# Questions for a Toxin Surface: Reading a Nanobody Interface

How do you grip a surface that is greasy in the middle and charged around the edges? That is the problem posed by our target, a bacterial BrnT family toxin, the toxic half of a toxin–antitoxin pair. Greasy side chains want greasy cover, charges want opposite partners, and exposed backbone wants hydrogen bonds. Every structure and every binding outcome here is computed, not measured, so whether any design really binds is unknown.

Target: MFYEWDDSKAQVNAIKHGVEFKKIGQFDWDTAVVDLDHRKDFVESRYIAAGYIKDRLHIAVFTIRDENVSLIGLLKANSREIKRYEKKT

Our binder is a nanobody, which reaches out with three loops, CDR1 to CDR3. Its residues are counted sequentially along the chain.

Starting binder: QVQLVESGGGLVQAGGTLKLSCAASGSLSNVLEMAWYRQAPGKQRELVASIILNRIIEYADSVKGRFTISKDNAENTLYLRMNSLKPEDTAVYYCKAAVIRGTDKPIYWGQGTQVTVSS

The predicted pose of the binder on its target:
């Protein structure tokens, strides 16, 4: 399995955002928009992807470790994020 | 099944230029990484350049400033433009694609194309 995550972070994310990390297996990378997260973390680069799970745009926050996707956050996109995605596609 | 086919290799004098191509012969979707690797005789296969999630580009230190990786998404073709070639760049160059299928990451390799740089 090349997706990885911290189980405690997955539980917090599910409570906070209502999205289980396991849903990342359905994330559509073909149409995703991926950007570098410039907000913080000098030790390891973080990335933000806007992409669909089924018919709903989601935001995934992750790092890349040893060719694996290390998931930090997964949430449904808000209206601003949806409009931003639509302008880029 | 996806097949990757490299082309553009050959014999070139030091200081010369080559452009390698890697064409996918099947449907290639949900691509995590496309990359060029190389292997000289008696050495281990090493990364040359990669594109991760169509966004993150990395190069081996030995080729920075001389090689440029690019991808044509419409044609499903990966390129490597090699400038200022040196004899130490002599190797078989391989195309790699890693895709995302659910929770699996199948990896495909091309057959390789020979690059020979003469003094």

On the target, F2, W29, V34, F62 and I64 supply much of the grease, D30, D35 and E67 are acidic, and K88 is basic. In the starting model, the binder's R55 pairs with D35 and its K96 and K105 pair with E67, while L32, L53 and I100 cover greasy residues. This design is our first parent.

## 1. S29→V / N30→L / R55→Q / T103→R

If we swap in this variant, does the binder hold onto the target any differently? In CDR1, S29 grazes D30, while N30's side chain hydrogen-bonds to the backbone of W29 and D30. In CDR2, R55 salt-bridges D35 and hydrogen-bonds to V34's backbone. In CDR3, T103 pairs backbone to backbone with F2.

Yes, it is predicted to lose hold, by a wide margin, and the parent stays. The model finds no placement it trusts, so new contacts can't be read. One likely contributor is Q55, which has no charge to offer D35.

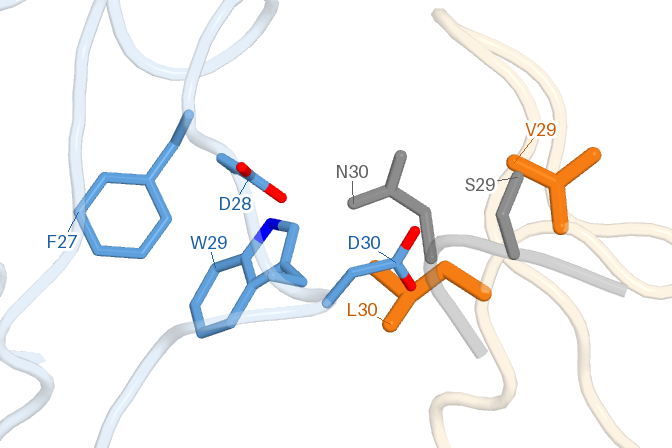
Close-up of N30→L and S29→V near target residues F27, D28, W29 and D30, with the old side chains gray, the new ones orange and the target blue. Each close-up shows one of several predicted models, with close polar atoms joined by dashes; some don't hold up in repeat predictions, and the text doesn't count them.

## 2. S29→T / N30→F / L53→F / G102→I

Is this set of mutations harmful or helpful to the complex? S29 and N30 sit against W29 and D30 as before. L53, in CDR2, covers W29, V34 and F62, and G102, in CDR3, lightly meets Y3 and G25.

Harmful, and strongly so, by prediction; we keep the parent. Again no reliable pose emerges. Perhaps F30 hurts because its side chain cannot replace asparagine's hydrogen bonds, but four mutations arrive together and none can be blamed alone.

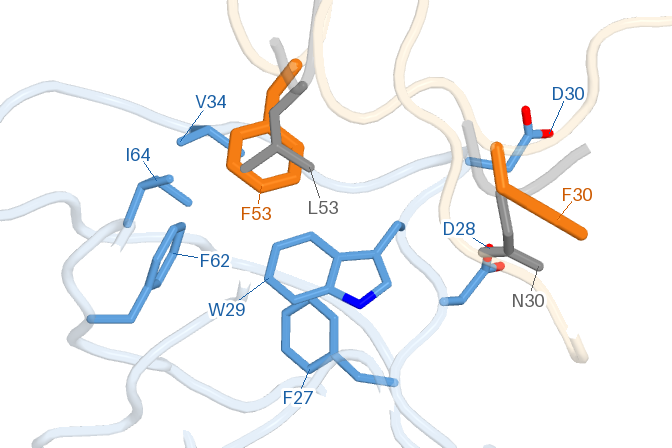
Close-up of N30→F and L53→F, with target residues F27, D28, W29, D30, V34, F62 and I64.

## 3. I56→A / I100→L / D104→K / K105→S

Does this variant leave the binding affinity intact? I56, in CDR2, rests on Y47. The other three are in CDR3: I100 covers F2, Y3 and W29, D104 only brushes F2, and K105 packs on F2 and salt-bridges E67.

No, predicted affinity drops sharply, and the parent is unchanged. The modelled interface is too uncertain to interpret. A plausible factor is that S105 has no positive charge for E67.

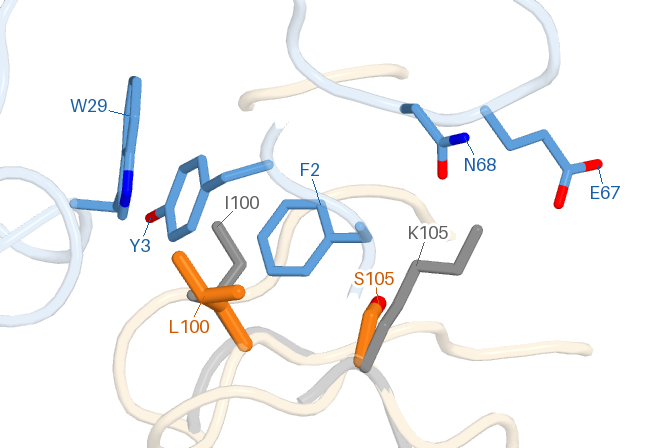
Close-up of I100→L and K105→S laid onto the parent's pose, with target residues F2, Y3, W29, E67 and N68.

## 4. M34→E / L53→G / I100→T

I'm curious what you make of this one: is it predicted to leave the target bound more firmly than the parent does? M34, in CDR1, has no steady contact with the target. L53 covers W29, V34 and F62, and I100 covers F2, Y3 and W29.

Yes, more firmly, by a plain predicted margin, so this variant becomes the parent. The pose shifts. G53 now only skims V34, while T100 packs on M1, Y3 and W29 and hydrogen-bonds to W29. L32 trades F2 for M1, W29 and F62, and N30 gives up some contact with D30. Perhaps L32 takes over greasy surface that L53 used to cover, though the three mutations can't be separated.

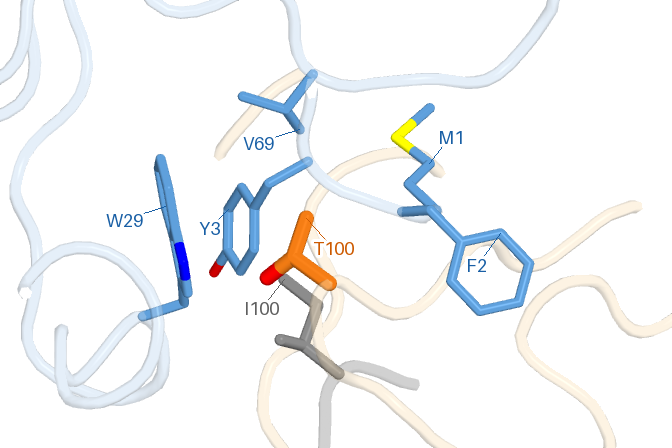
Close-up of I100→T, with target residues M1, F2, Y3, W29 and V69.

## 5. N30→I / V99→L / T100→Y / I107→V

If we make these four changes, does the binder hold on any differently? N30 hydrogen-bonds to W29's backbone and packs on W29, and its own backbone bonds to D30. In CDR3, V99 pairs backbone to backbone with M1, T100 touches M1, Y3 and W29, and I107 packs on E67.

Yes, it is predicted to lose hold badly, and the parent remains. No dependable pose is left to inspect. I30's side chain cannot hydrogen-bond, which may be part of the trouble.

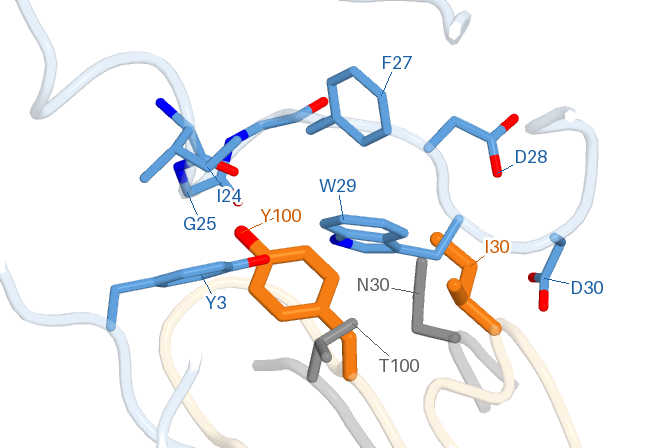
Close-up of T100→Y and N30→I laid onto the parent's pose, with target residues Y3, I24, G25, Q26, F27, D28, W29 and D30.

## 6. G53→E

Is this single mutation harmful or helpful to the complex? G53, in CDR2, makes only light contact with V34.

Harmful, by a large predicted margin, so the parent stands. This time the mutation is alone, so the loss belongs to it. The model can't place the variant confidently, but a likely reason is that glutamate brings a negative charge to greasy V34 with no evident partner.

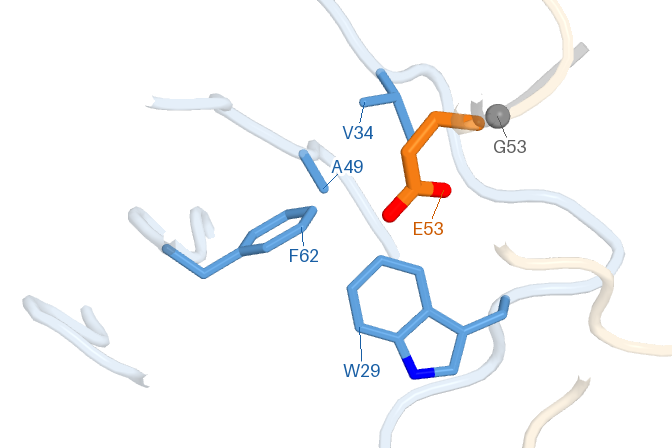
Close-up of G53→E laid onto the parent's pose, with target residues W29, V34, A49 and F62.

## 7. G53→L / R55→K / T100→S

Does this trio leave the binding affinity intact? G53 skims V34. R55 packs on V33 and V34, hydrogen-bonds to V34's backbone and salt-bridges D35, though it also lies near the like-charged K88. T100 touches M1, Y3 and W29.

No, affinity is predicted to fall steeply, and we return to the parent. The new pose is unreliable. K55 keeps the positive charge, so lost charge doesn't explain this result, and the mutations can't be told apart.

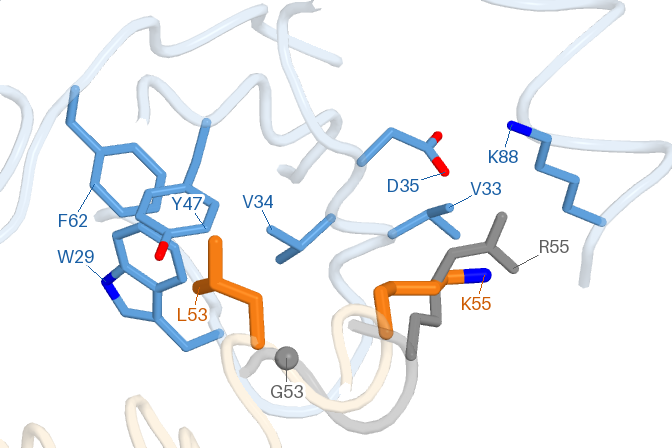
Close-up of R55→K and G53→L laid onto the parent's pose, with target residues W29, V33, V34, D35, Y47, F62 and K88.

## 8. L32→E / R55→K / I56→L / V99→S

Would you expect this variant to bind the target more firmly than the parent does? L32, in CDR1, packs on M1, W29, F62 and I64. R55 holds D35 and V34, I56 packs on V34, D35, L36 and Y47, and V99 pairs with M1 through its backbone.

No, far less firmly, by prediction, and the parent carries on. The contacts dissolve into uncertainty. E32 would set a charge among greasy residues, a probable cost.

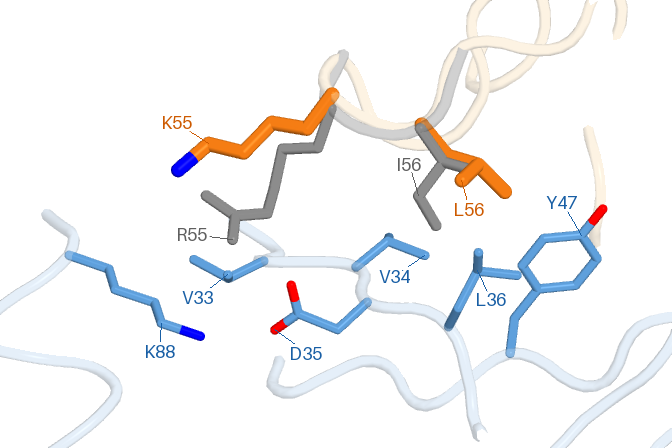
Close-up of I56→L and R55→K laid onto the parent's pose, with target residues V33, V34, D35, L36, Y47 and K88.

## 9. N30→K / L32→F / R55→D / R101→W

With these mutations in place, does the binder hold on any differently? N30 bonds to W29 and D30, L32 covers its greasy cluster, and R55 salt-bridges D35. R101, in CDR3, lightly meets M1, G25, Q26 and F27.

Yes, its predicted hold weakens greatly, and the parent is kept. No trustworthy interface forms. D55 would put like charge opposite D35, which probably repels.

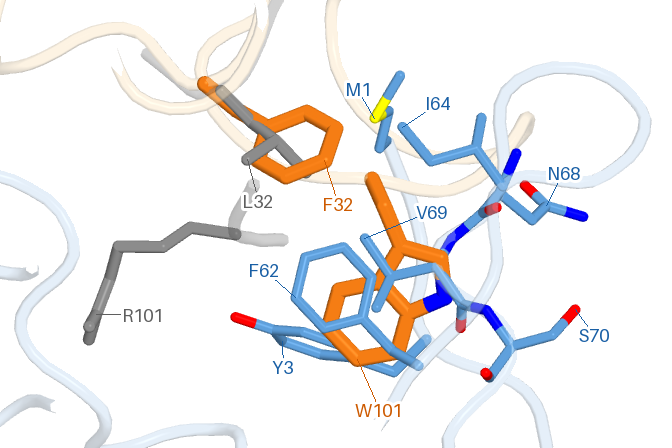
Close-up of R101→W and L32→F laid onto the parent's pose, with target residues M1, Y3, F62, I64, N68, V69 and S70.

## 10. L32→V / I52→K / R55→K / R101→N

Harmful or helpful? L32 covers M1, W29, F62 and I64. I52, in CDR2, packs on Y47 and I64. R55 holds D35 and V34, and R101 makes its light contacts.

Harmful, again with a large predicted loss, so the parent doesn't change. The model commits to no pose. K52 would bring a charge to a spot where isoleucine meets greasy I64, a likely mismatch.

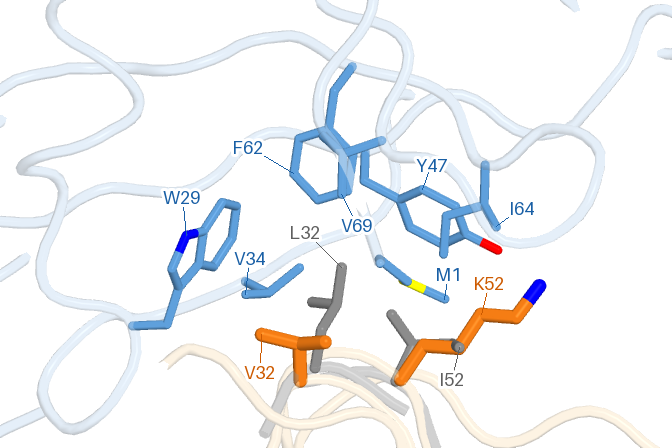
Close-up of L32→V and I52→K laid onto the parent's pose, with target residues M1, W29, V34, Y47, F62, I64 and V69.

## 11. R55→F / R101→V / P106→Y

Does binding affinity survive this variant intact? R55 makes its salt bridge to D35 and its bond to V34's backbone, R101 skims M1 and its neighbors, and P106, in CDR3, packs on M1 and F2.

No, the computed affinity drops heavily, and the parent holds its place. Contacts can't be assigned with confidence. F55 cannot form a salt bridge with D35, which may contribute.

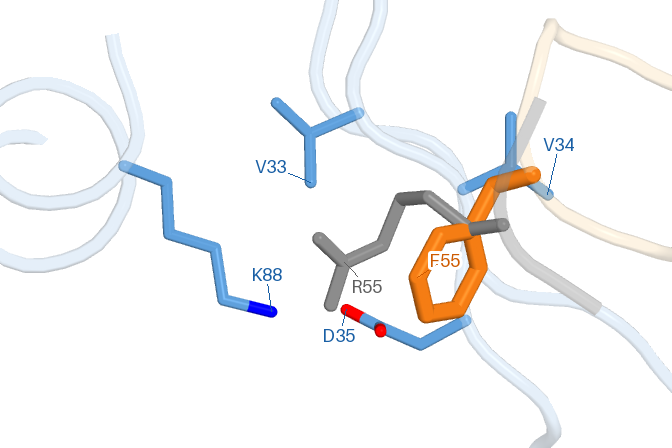
Close-up of R55→F, with target residues V33, V34, D35 and K88.

## 12. A98→I / V99→A / T103→D / P106→Y

Here are four mutations within CDR3: are they predicted to leave the target bound more firmly than the parent does? A98 packs on M1, V99 pairs with M1 through its backbone, T103 grazes F2, and P106 packs on M1 and F2.

Yes, much more firmly, by prediction, and this variant becomes the parent. I98 packs on E67, and D103 pairs backbone to backbone with F2, while A99 and Y106 make no steady contact. Elsewhere, N30 regains its bond to D30's backbone, L32 moves from M1 to F2, and K96 packs on E67. T100 loses its hydrogen bond to W29. Isoleucine's larger greasy surface may help at 98, but the set can't be untangled.

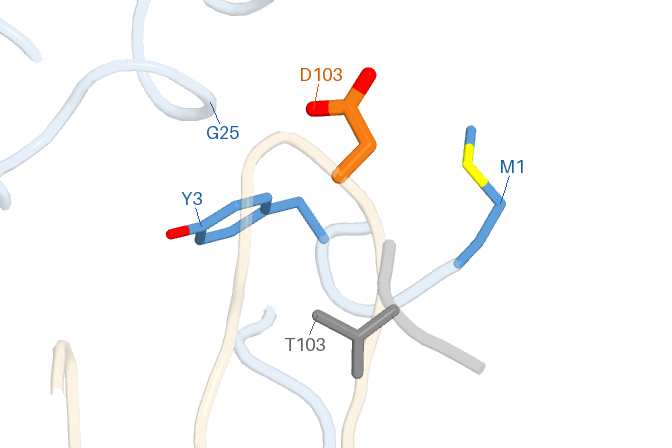
Close-up of T103→D, with the old binder laid onto the new pose and target residues M1, Y3 and G25.

## 13. E33→T

If we swap in this one mutation, does the binder hold on any differently? E33, in CDR1, barely reaches I64.

Yes, it is predicted to hold on better, by a plain margin, and it becomes the parent. Yet T33 has no steady contact, L32 lets go of F62 and I64, and K96 no longer packs on E67. The contacts don't explain the gain. Removing a negative charge from the neighborhood of acidic E67 is one possible reason.

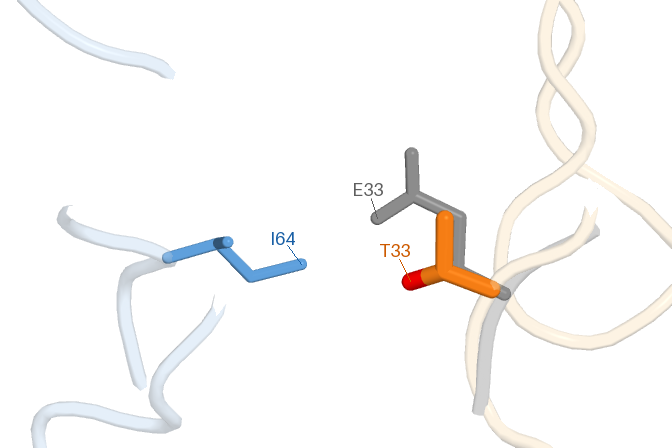
Close-up of E33→T, with target residue I64.

## 14. G53→P / I98→A / A99→V / T100→V

Do these mutations help or harm the complex? G53 skims V34, I98 packs on E67, A99 touches nothing steadily, and T100 packs on F2.

They harm it, with a large predicted loss, and the parent stays. No firm pose appears. A98 offers less surface to E67 than isoleucine does, but that is only one of four changes.

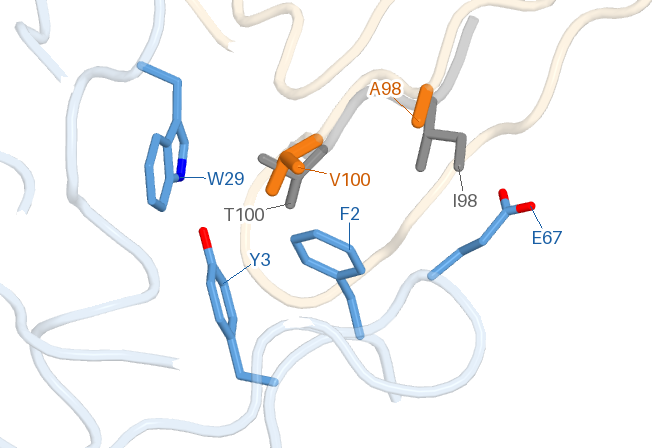
Close-up of T100→V and I98→A, with target residues F2, Y3, W29 and E67.

## 15. L32→G / R55→G / I98→L / T100→S

Is affinity left intact here? L32 packs on F2 and W29, R55 holds D35 and V34, I98 packs on E67, and T100 packs on F2.

No, predicted affinity falls far, and the parent is retained. The modelled placement can't be trusted. Glycine has no side chain to cover F2 and W29 from position 32, a likely part of the loss.

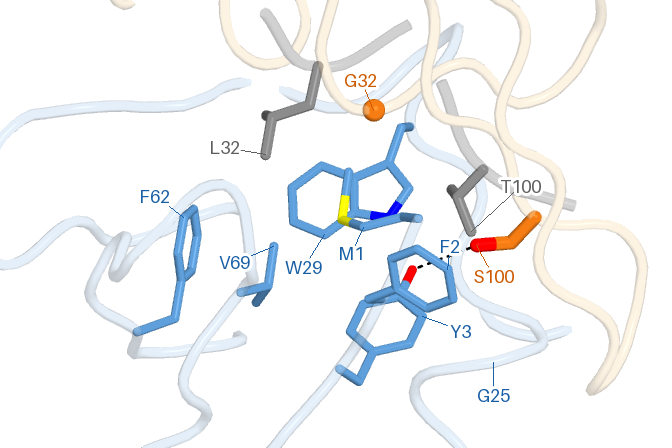
Close-up of T100→S and L32→G, with target residues M1, F2, Y3, G25, W29, F62 and V69.

## 16. S29→F / I52→L / I98→E / I107→L

What is your instinct: is the target predicted to be bound more firmly with this variant than with the parent? S29 grazes D30, I52 packs on Y47 and I64, I98 packs on E67, and I107 lightly touches E67.

No, much less firmly, by prediction, so the parent is kept. Here the new contacts are readable. F29 still only grazes D30, L52 keeps Y47 but loses I64, and L107 touches nothing steadily. N30 and V31 gain hydrogen bonds to F27 and D30, without rescuing the result. E98 now sits near E67, and two negative charges probably repel.

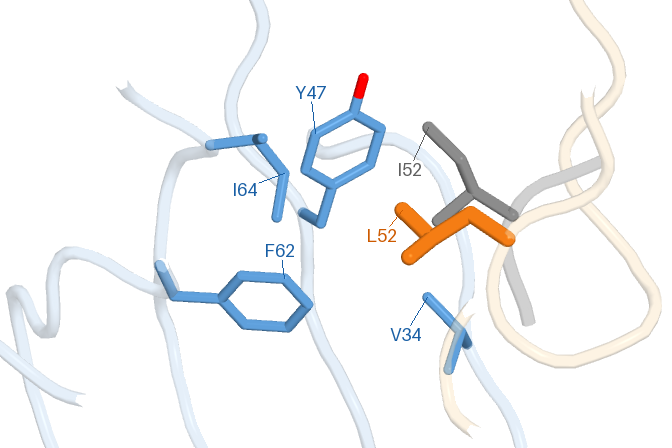
Close-up of I52→L, with target residues V34, Y47, F62 and I64.

## The design that stands

The overall best is the variant from round 13, predicted to bind far better than the starting design.

Final binder: QVQLVESGGGLVQAGGTLKLSCAASGSLSNVLTEAWYRQAPGKQRELVASIIGNRIIEYADSVKGRFTISKDNAENTLYLRMNSLKPEDTAVYYCKAIATRGDDKYIYWGQGTQVTVSS

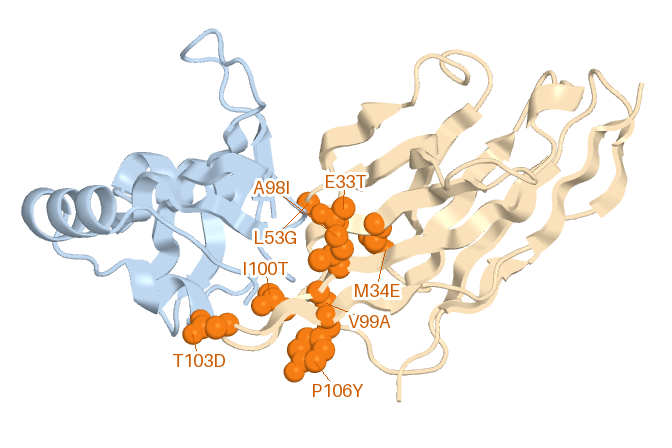
The whole final complex, with the target pale blue, the binder pale orange and the side chains that differ from the start shown as orange spheres.

## What this target wants from a binder

The predictions favor a positive charge facing each acidic patch. R55 reaches D35 and V34's backbone, and every variant that replaces it, even with lysine, is predicted to fare far worse, though always alongside other mutations. K96 and K105 serve the E67 side: K96 is never varied, and K105 only once, in a losing set.

They also favor greasy side chains at L32, I52 and I56, against F2, W29, I64, V34 and Y47. Each replacement tried there loses, but never alone. N30 looks valuable for its hydrogen bonds to the backbone of W29 and D30, with the same caution. In CDR3, I98 beside E67 and D103 paired with F2 through its backbone both belong to the best design, though their separate worth is unknown.

The clearest lessons come from the single mutations: at 53, keep glycine rather than glutamate; at 33, prefer threonine to glutamate. What should you avoid? Above all, negative charge near E67, D35 or the greasy center. It isn't banned everywhere, since D103 sits in the best design beside M1 and F2. And more contact is not always better: E33→T is predicted to help while contacts are lost.